The target is a PD-(D/E)XK endonuclease-like domain-containing protein from unclassified Leptolyngbyaceae.

Target sequence: MARIYTDPQTGRELPSVTTILDATMSGESRAKLGMHYANNANAFMQNAESQRRGNQVDAWAKAFLLGQDLPVVDHQFNPWKRQLQPLLEFITGSTRAIFCDRIVYDRTRGYAGTLDFVAAIEGQLTVFDIKTKTRIWQPAIADALLQVTAYKEAMETEGYVVGAIAVVVVTDRQQQVFRVDDPSELAALSQAWAMRLQQYGVGGDGDEFVDDDPTLSFSYE

Starting minibinder: MRIEDLSEDQVELLVLFLRAKELYEYARAVRRSYERKERVEVRFENGSVYLDGKYVFALRILEIR

Predicted starting complex, target first:
């Protein structure tokens, strides 16, 4: 079940990171999202196309990173592949320490998730998340930053030393990698994630688990 | 844009970053603007954050050569 993680060590069912982030979304943010769908007749089609784009570009990128046969991608998404490829070539040329789609668990705080990929950059393990967009708008990466923070901290409970997180925003015309490795910034993100965890534990009222697909969060491009 | 155009979750994270950078007066101004007690403009550009036209901090952008 994509929405529910069963811890193989304990049999405990754990909510996903995206379930927690969705459940703890502010009422104002949820109202704004509802207004977007109410005011934009094409919003559902645009969201579905963005999900297809994200799924295909992500699968292609992961196959590239792992040296596997590249999946077929709809030709309309080729510009996103082109913008992303220099990063992928940089990573595979820099390190052999790459893993994709890893399930991570934080058993103490009670959550799990599937990260996009991890790679060592300049000797630091870095958790990456890829977001395909039509434009780069920095505030929109807030939930992605919390998502990769949650994955980083889950990896750390398993004994990994994770020195950074990164959110890759790729459009048809450009790519930007927002990397966070400054201790004060990582601490701010850790505090923000901890606050969402606390809200989830207090505000949970029969929670439904949500598929841990980052393209389903606040993205509506 | 104005701070009130951000979501509450985006504002909270911005405040935490400002406090982490010890920019406490900016953090208070951002929170008061969101509460409609003060008006603050914000701009984001290539990782950089500007409040009322002044640079305050930046997230790092990884350069690929």
């Amino acid at each position: 079940m994509a929405r529910i993680y069963t811890d193989p060590q304990t049999g405990r069912e754990l909510p996903s990171v995206t379930t927690i982030l969705d459940a703890t979304m502010s009422g104002e943010s949820r109202a704004k999202l509802g207004m977007h769908y109410a005011n934009n007749a094409n919003a559902f089609m645009q969201n579905a196309e963005s999900q297809r784009r994200g799924n295909q570009v992500d699968a292609w990128a992961k196959a590239f990173l792992l040296g596997q046969d590249l999946p077929v991608v709809d030709h309309q998404f080729n510009p996103w592949k082109r913008q992303l490829q220099p990063l992928l070539e940089f990573i595979t040329g820099s390190t052999r320490a790459i893993f994709c789609d890893r399930i991570v668990y934080d058993r103490t705080r009670g959550y799990a998730g599937t990260l996009d990929f991890v790679a060592a950059i300049e000797g630091q393990l870095t958790v990456f998340d890829i977001k395909t967009k039509t434009r780069i708008w920095q505030p929109a990466i807030a939930d992605a930053l919390l998502q990769v923070t949650a994955y980083k901290e889950a990896m750390e409970t398993e004994g990994y030393v994770v020195g950074a997180i990164a959110v890759v925003v790729v459009t048809d015309r450009q790519q930007q990698v927002f990397r966070v490795d400054d201790p004060s910034e990582l601490a701010a993100l850790s505090q923000a994630w901890a606050m969402r965890l606390q809200q989830y534990g207090v505000g949970g009222d029969g929670d439904e688990f949500v598929d841990d697909d980052p393209t389903l969060s606040f993205s509506y491009e | 844009m104005r701070i009130e155009d951000l979501s509450e979750d985006q504002v909270e994270l911005l405040v935490l970053f400002l406090r982490a950078k010890e920019l406490y007066e900016y953090a208070r101004a951002v929170r008061r603007s969101y509460e409609r007690k003060e008006r603050v403009e914000v701009r984001f550009e290539n990782g950089s954050v500007y409040l009322d036209g002044k640079y305050v901090f930046a997230l790092r952008i990884l350069e690929i050569r």

All structures here are computer models, and the effects on binding are predicted from them rather than measured.

In round 1, incorporating E8D+Q10E+E12Q is predicted to reduce affinity sharply. The binder's Gln10, in its first helix, hydrogen-bonds to the backbone of target Pro139. Glu10 still rests on that proline but loses the bond, plausibly because a carboxylate cannot donate one as an amide can. Binder Lys21 also loses its salt bridge to target Asp182. The starting design remains the incumbent.

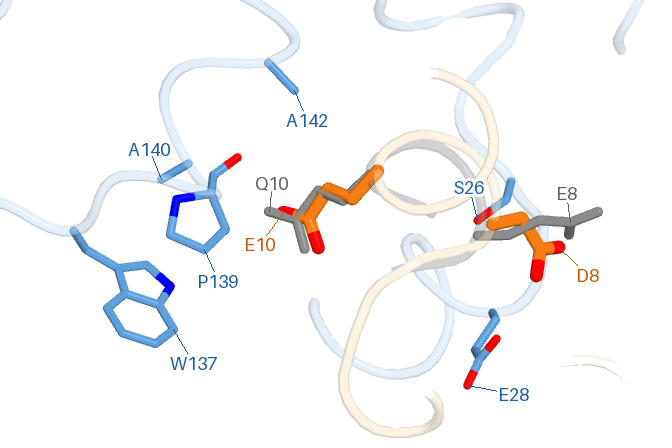
Q10E and E8D near target Ser26, Glu28 and Pro139, with old side chains gray, new ones orange and target residues blue. Dashes in these pictures mark polar contacts in a single prediction; a bond that most other predictions lack is treated as absent in the text.

Round 2 tries E12Q+S48A+L59I, which seems to help binding in the model. The contacts offer little explanation. In the binder, residue 12 still lies against target Met195, strand residue 48 still grazes target Gln138, and loop residue 59 still sits on target Phe178. All three changes pass into the new incumbent.

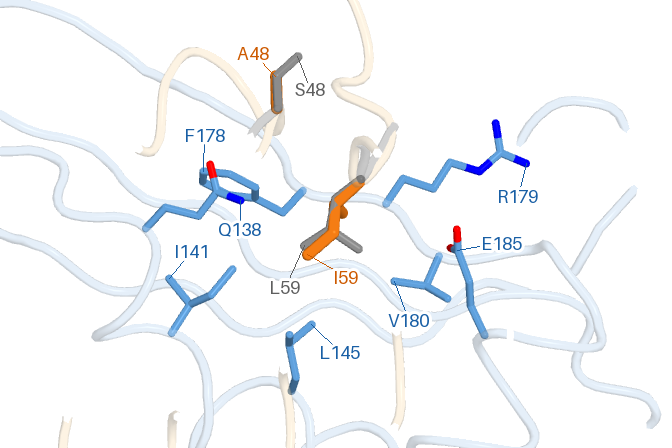
L59I and S48A with target Gln138, Ile141 and Phe178.

In round 3, the predicted affinity conferred by E8D+L13V+F17L trails that of the incumbent. Binder Phe17 spreads over target Glu185, Ala188 and Leu189, whereas leucine keeps only Glu185, suggesting that it covers this helical surface less well. Binder Val13 stays against target Ala142 and Leu189 and adds Leu146. Binder Asp8 gains a hydrogen bond to target Ser26, but the neighbouring Asp9 loses its own.

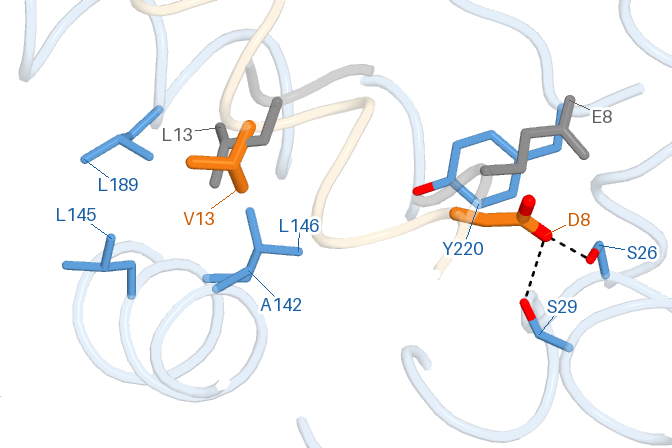
L13V and E8D with target Ser26, Ala142, Leu146 and Leu189.

Round 4's E8D+D9I+Q10E, compared with the incumbent, is predicted to reduce affinity greatly. The model cannot place this variant reliably, so there are no new contacts to read. The changes remove the side chains with which binder positions 9 and 10 bond to the backbone of target Ser26 and Pro139. Q10E recurs from round 1, which makes it a suspect.

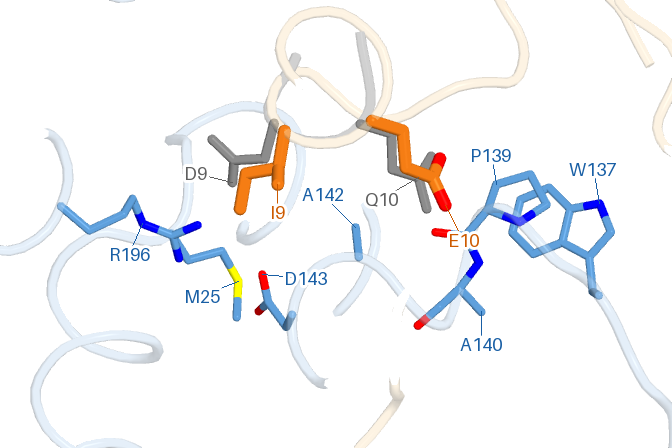
D9I and Q10E, laid onto the incumbent's pose, with target Met25, Pro139, Ala142 and Asp143.

In round 5, the Q12N+G47Y+I64Y variant's predicted hold on the target is much looser than the incumbent's, and its position is uncertain. Binder Gly47 makes a backbone hydrogen bond to target Gln138 from a loop that may not accommodate tyrosine. Binder Ile64 nestles among target Pro86, Leu87 and Phe90, a nonpolar patch that might not suit a hydroxyl group.

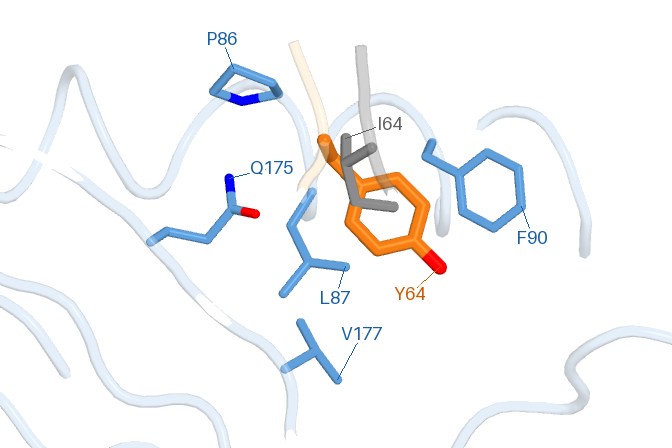
I64Y with target Pro86, Leu87 and Phe90.

Round 6 checks E8Q+E35K+V49A in silico, and it looks like a downgrade. Binder Gln8 gains contact with target Ser26 and Phe209 and a hydrogen bond to the backbone of Gly206. Binder Lys35 merely brushes target Phe209, while shortening binder Val49 removes a faint contact with target Gln138. These contacts do not explain the decline.

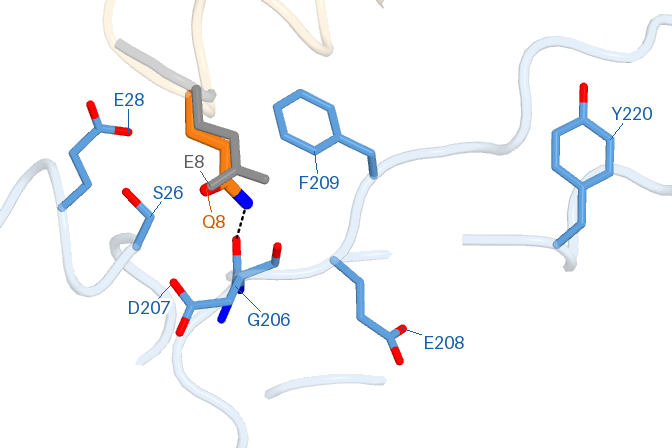
E8Q with target Ser26, Gly206 and Phe209.

In round 7, incorporating Q12E+V56I+I59L is expected to reduce affinity. This undoes two changes from round 2 and adds one at a strand position with no lasting target contact. Binder Glu12 now only skims target Met195, and binder Leu59 sits loosely by target Phe178. The result is consistent with a preference for Gln12, Ile59 or both, though V56I could also matter.

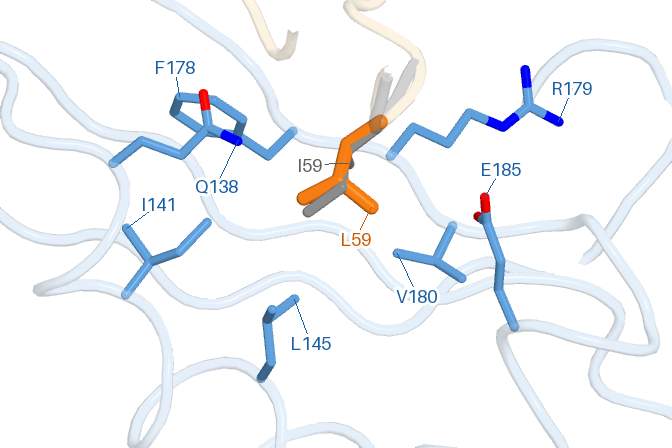
I59L with target Ile141, Phe178 and Val180.

Round 8 brings Q12F+R31F+A58R, which seems to hurt modelled binding badly and yields no dependable complex. Binder Phe12 puts a ring where glutamine met target Met195, and Phe31 replaces a second-helix arginine that had no consistent target contact. Binder Arg58 might seem a good partner for nearby target Glu185, but may need more room than alanine leaves.

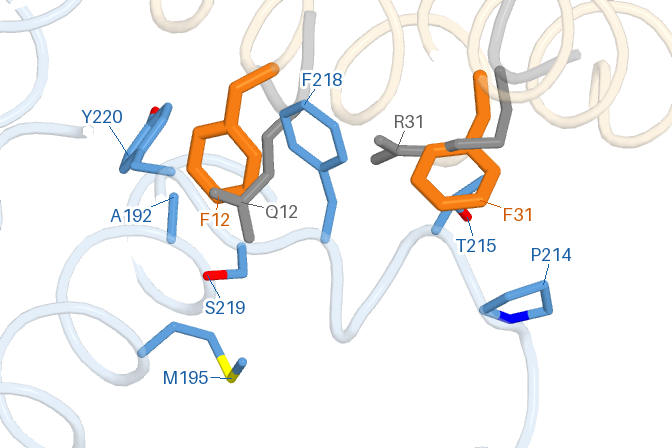
Q12F and R31F with target Ala192, Met195 and Tyr220.

In round 9, the computed affinity conferred by R19K+N46V+I61G falls far below the incumbent's, with no settled binding mode. Valine cannot reproduce binder Asn46's side-chain hydrogen bonding to target Gln176. Glycine removes binder Ile61's packing against target Phe178 and makes the chain more flexible. Either could weaken the grip on this target strand, whereas binder Arg19 has no stable partner in the incumbent.

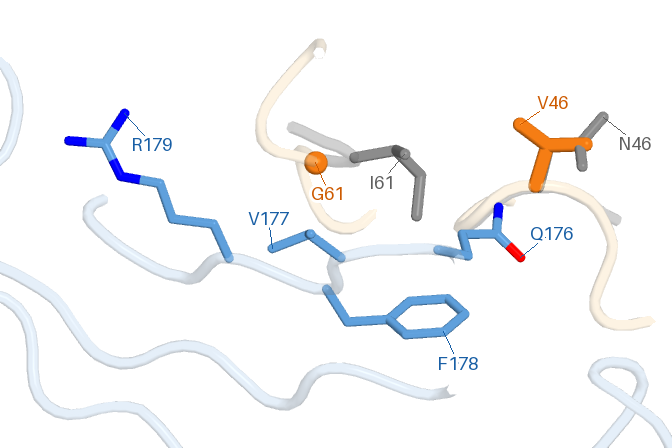
I61G and N46V with target Gln176, Val177 and Phe178.

Round 10's A20T+L62M+I64W is predicted to lower affinity relative to the incumbent. Yet each new binder side chain makes extra contacts: Thr20 bonds to the backbone of target Ser184, Met62 reaches target Ile121 and Arg179, and Trp64 adds target Val177. The contacts leave the loss unexplained, and show that touching more of the target need not mean a better prediction.

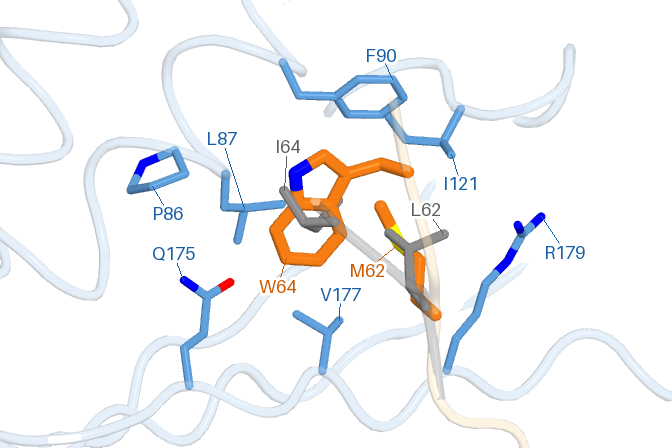
I64W and L62M with target Leu87, Phe90, Ile121 and Val177.

In round 11, the L16G+F17L+R65K variant's computed hold is far looser than the incumbent's, and the model finds no trustworthy placement. Binder Leu16 had rested on target Gln191 and Ala192. Glycine gives up that packing and tends to destabilize helices, while F17L shrinks the adjacent side chain, as in round 3. The binder's terminal Arg65 had no regular target contact to lose.

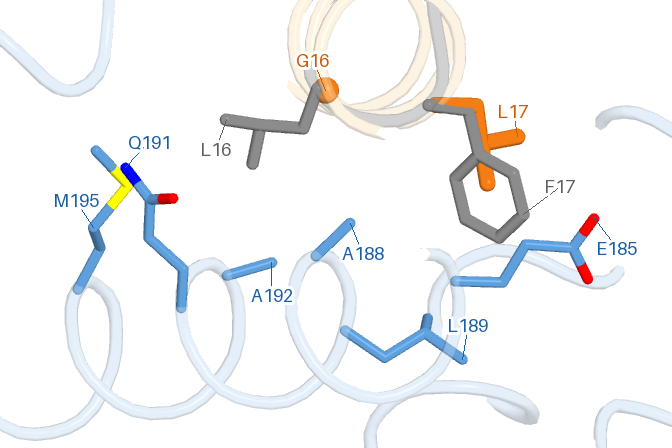
F17L and L16G, laid onto the incumbent's pose, with target Glu185, Leu189, Gln191 and Ala192.

Round 12 tests A20N+A48N+R60I in silico, and it looks like a large downgrade, too uncertain in structure to inspect. Binder Arg60 pairs its backbone with target Arg179 and forms a salt bridge with target Asp181, which isoleucine cannot do. The asparagines also add polar bulk where binder alanines lay beside target Ser184 and Gln138, so the cause is ambiguous.

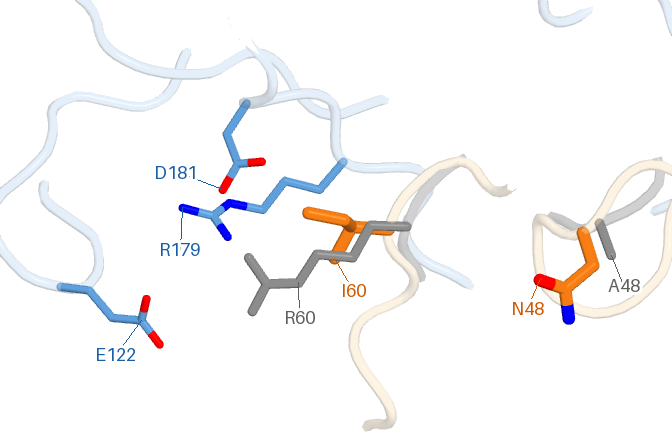
R60I and A48N with target Glu122, Arg179 and Asp181.

In round 13, incorporating Q10R+L16A+A48S is predicted to cut affinity steeply. Binder Ala16 leaves target Gln191 and Ala192 and only grazes Ala188, while position 48 keeps its light contact with target Gln138. Binder Arg10 preserves the hydrogen bond to target Pro139, so that bond alone does not secure a good outcome. Arginine's size or charge may be unwelcome, but it is not tested alone.

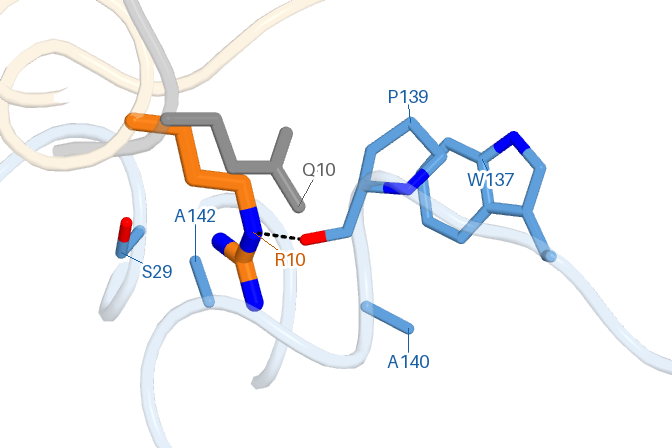
Q10R with target Trp137, Pro139 and Ala142.

Round 14 offers L6A+R19V+A48E, which seems to hurt predicted binding severely and leaves the binder's location unresolved. Alanine trims binder Leu6, a loop residue lying against target Pro139. Binder Glu48 brings a charge next to target Gln138, and Val19 puts a weaker helix former into the binder's first helix. Any of these could contribute.

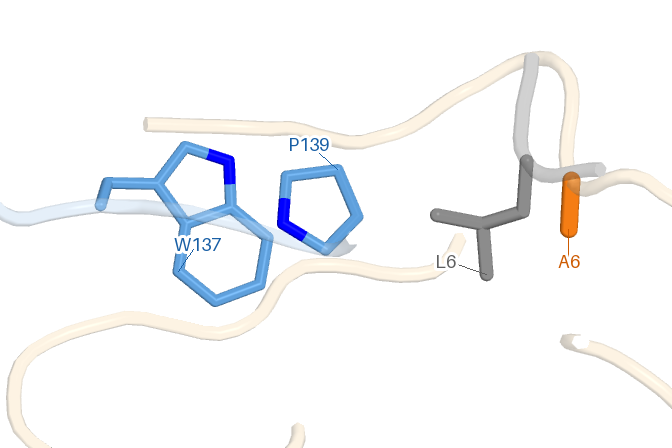
L6A with target Trp137 and Pro139.

In round 15, the modelled affinity conferred by L6Y+L16M+A20G trails the incumbent's by a wide margin, again without a credible complex. Binder Tyr6 may be too bulky beside target Pro139, and Met16 is a more flexible partner than leucine for target Gln191 and Ala192. Binder Gly20 removes the methyl group facing target Ser184 and may loosen the helix.

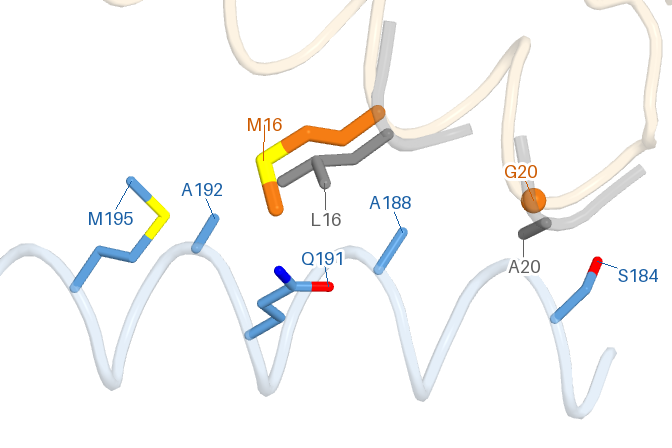
L16M and A20G with target Ser184, Gln191 and Ala192.

Round 16's L13M+L16A+F17M is predicted to roughly preserve the incumbent's affinity, and the incumbent stays. Binder Met17 keeps only target Glu185, but Met13 extends across target Ala142, Leu145, Leu146 and Leu189, perhaps compensating. Binder Gln10 loses its bond to target Pro139 with no evident net cost. Alanine is tolerated at position 16 here, which shifts suspicion in round 13 toward Q10R or A48S.

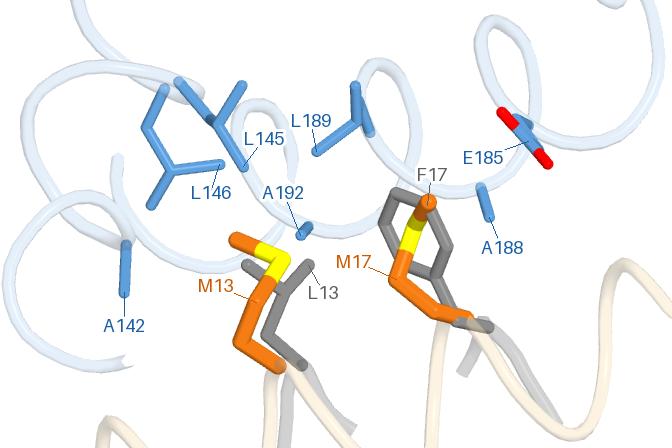
L13M and F17M with target Leu145, Leu146, Glu185 and Leu189.

In round 17, the E8D+D9I+L16A variant's predicted hold is firmer than the incumbent's. The binder shifts on the target. Its Ile9 exchanges aspartate's hydrogen bond to target Ser26 for packing against Ala142, Asp143 and Leu146. Binder Asp8 now hydrogen-bonds to target Ser26 and Ser29 and forms a salt bridge with Arg196. Binder Ala16 settles on target Ala188, and Gln12 bonds to the backbone of target Ala192.

A smaller residue 16 may let the helix reseat so that both the new isoleucine and the aspartate find partners. Round 4 paired the same E8D+D9I with Q10E instead of L16A, so these changes depend on context. All three pass into the new incumbent.

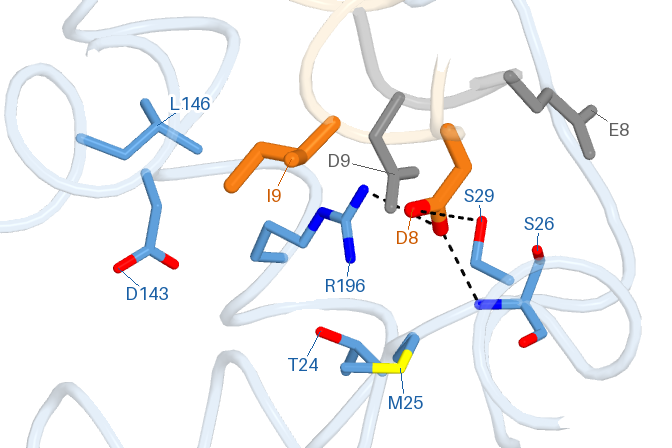
E8D and D9I with target Ser26, Ser29, Asp143, Leu146 and Arg196.

Round 18 checks Q10E+F17L+I64V in silico, and it looks like a major downgrade. Binder Glu10 again lacks the bond to target Pro139, and Leu17 loses the ring's contacts with target Leu145 and Val180. Binder Val64 stays on target Leu87 and Phe90 and adds Pro86. Elsewhere, binder Arg19 loses salt bridges to target Asp212 and Asp213, as does binder Arg36 to target Glu28.

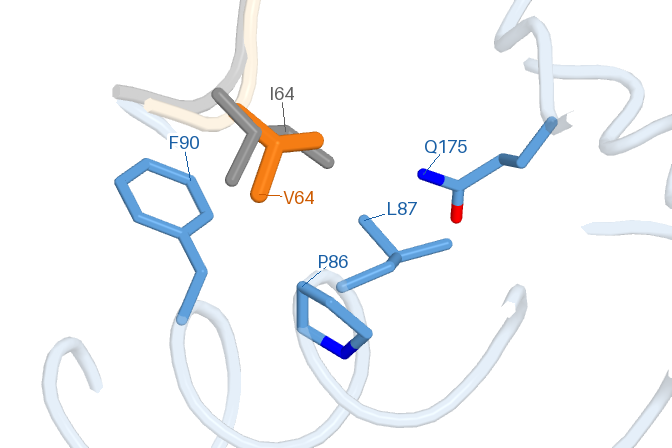
I64V with target Pro86, Leu87 and Phe90.

The best design overall comes from round 17. It carries E8D+D9I+E12Q+L16A+S48A+L59I, is predicted to bind better than the start, and has a confidently modelled interface.

Final sequence: MRIEDLSDIQVQLLVAFLRAKELYEYARAVRRSYERKERVEVRFENGAVYLDGKYVFAIRILEIR

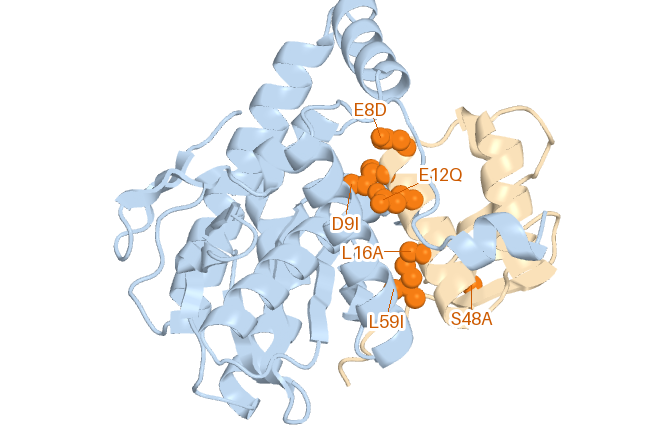
The final complex, with the target pale blue, the binder pale orange and side chains that differ from the start as orange spheres.

Because the changes came in groups, what this target wants is an inference. The predictions favor a first helix with nonpolar Ile9, Leu13 and Phe17 against the target surface formed by Ala142, Leu145, Leu146 and Leu189. Methionines at 13 and 17 are tolerated together in the one variant tried. Small alanines at binder positions 16 and 20 suit target Ala188 and Ser184. Around this core, the favored binder has Asp8, alongside Ile9 and Ala16, reaching target Ser26, Ser29 and Arg196, with neutral glutamines at 10 and 12 by target Pro139 and Ala192.

The predictions also favor keeping the binder's tail along the target strand: Ile59 and Ile61 on Phe178, backbone pairing from positions 60 and 62, Arg60 bridging to Asp181, and Ile64 on Leu87 and Phe90. Binder Leu6, Asn46 and Gly47 are worth retaining at target Pro139, Gln176 and Gln138, respectively. Every variant with a charge at binder position 10, leucine at 17, a new glycine at 16, 20 or 61, or an aromatic ring at 64 fares worse in the predictions, so those are the choices to avoid.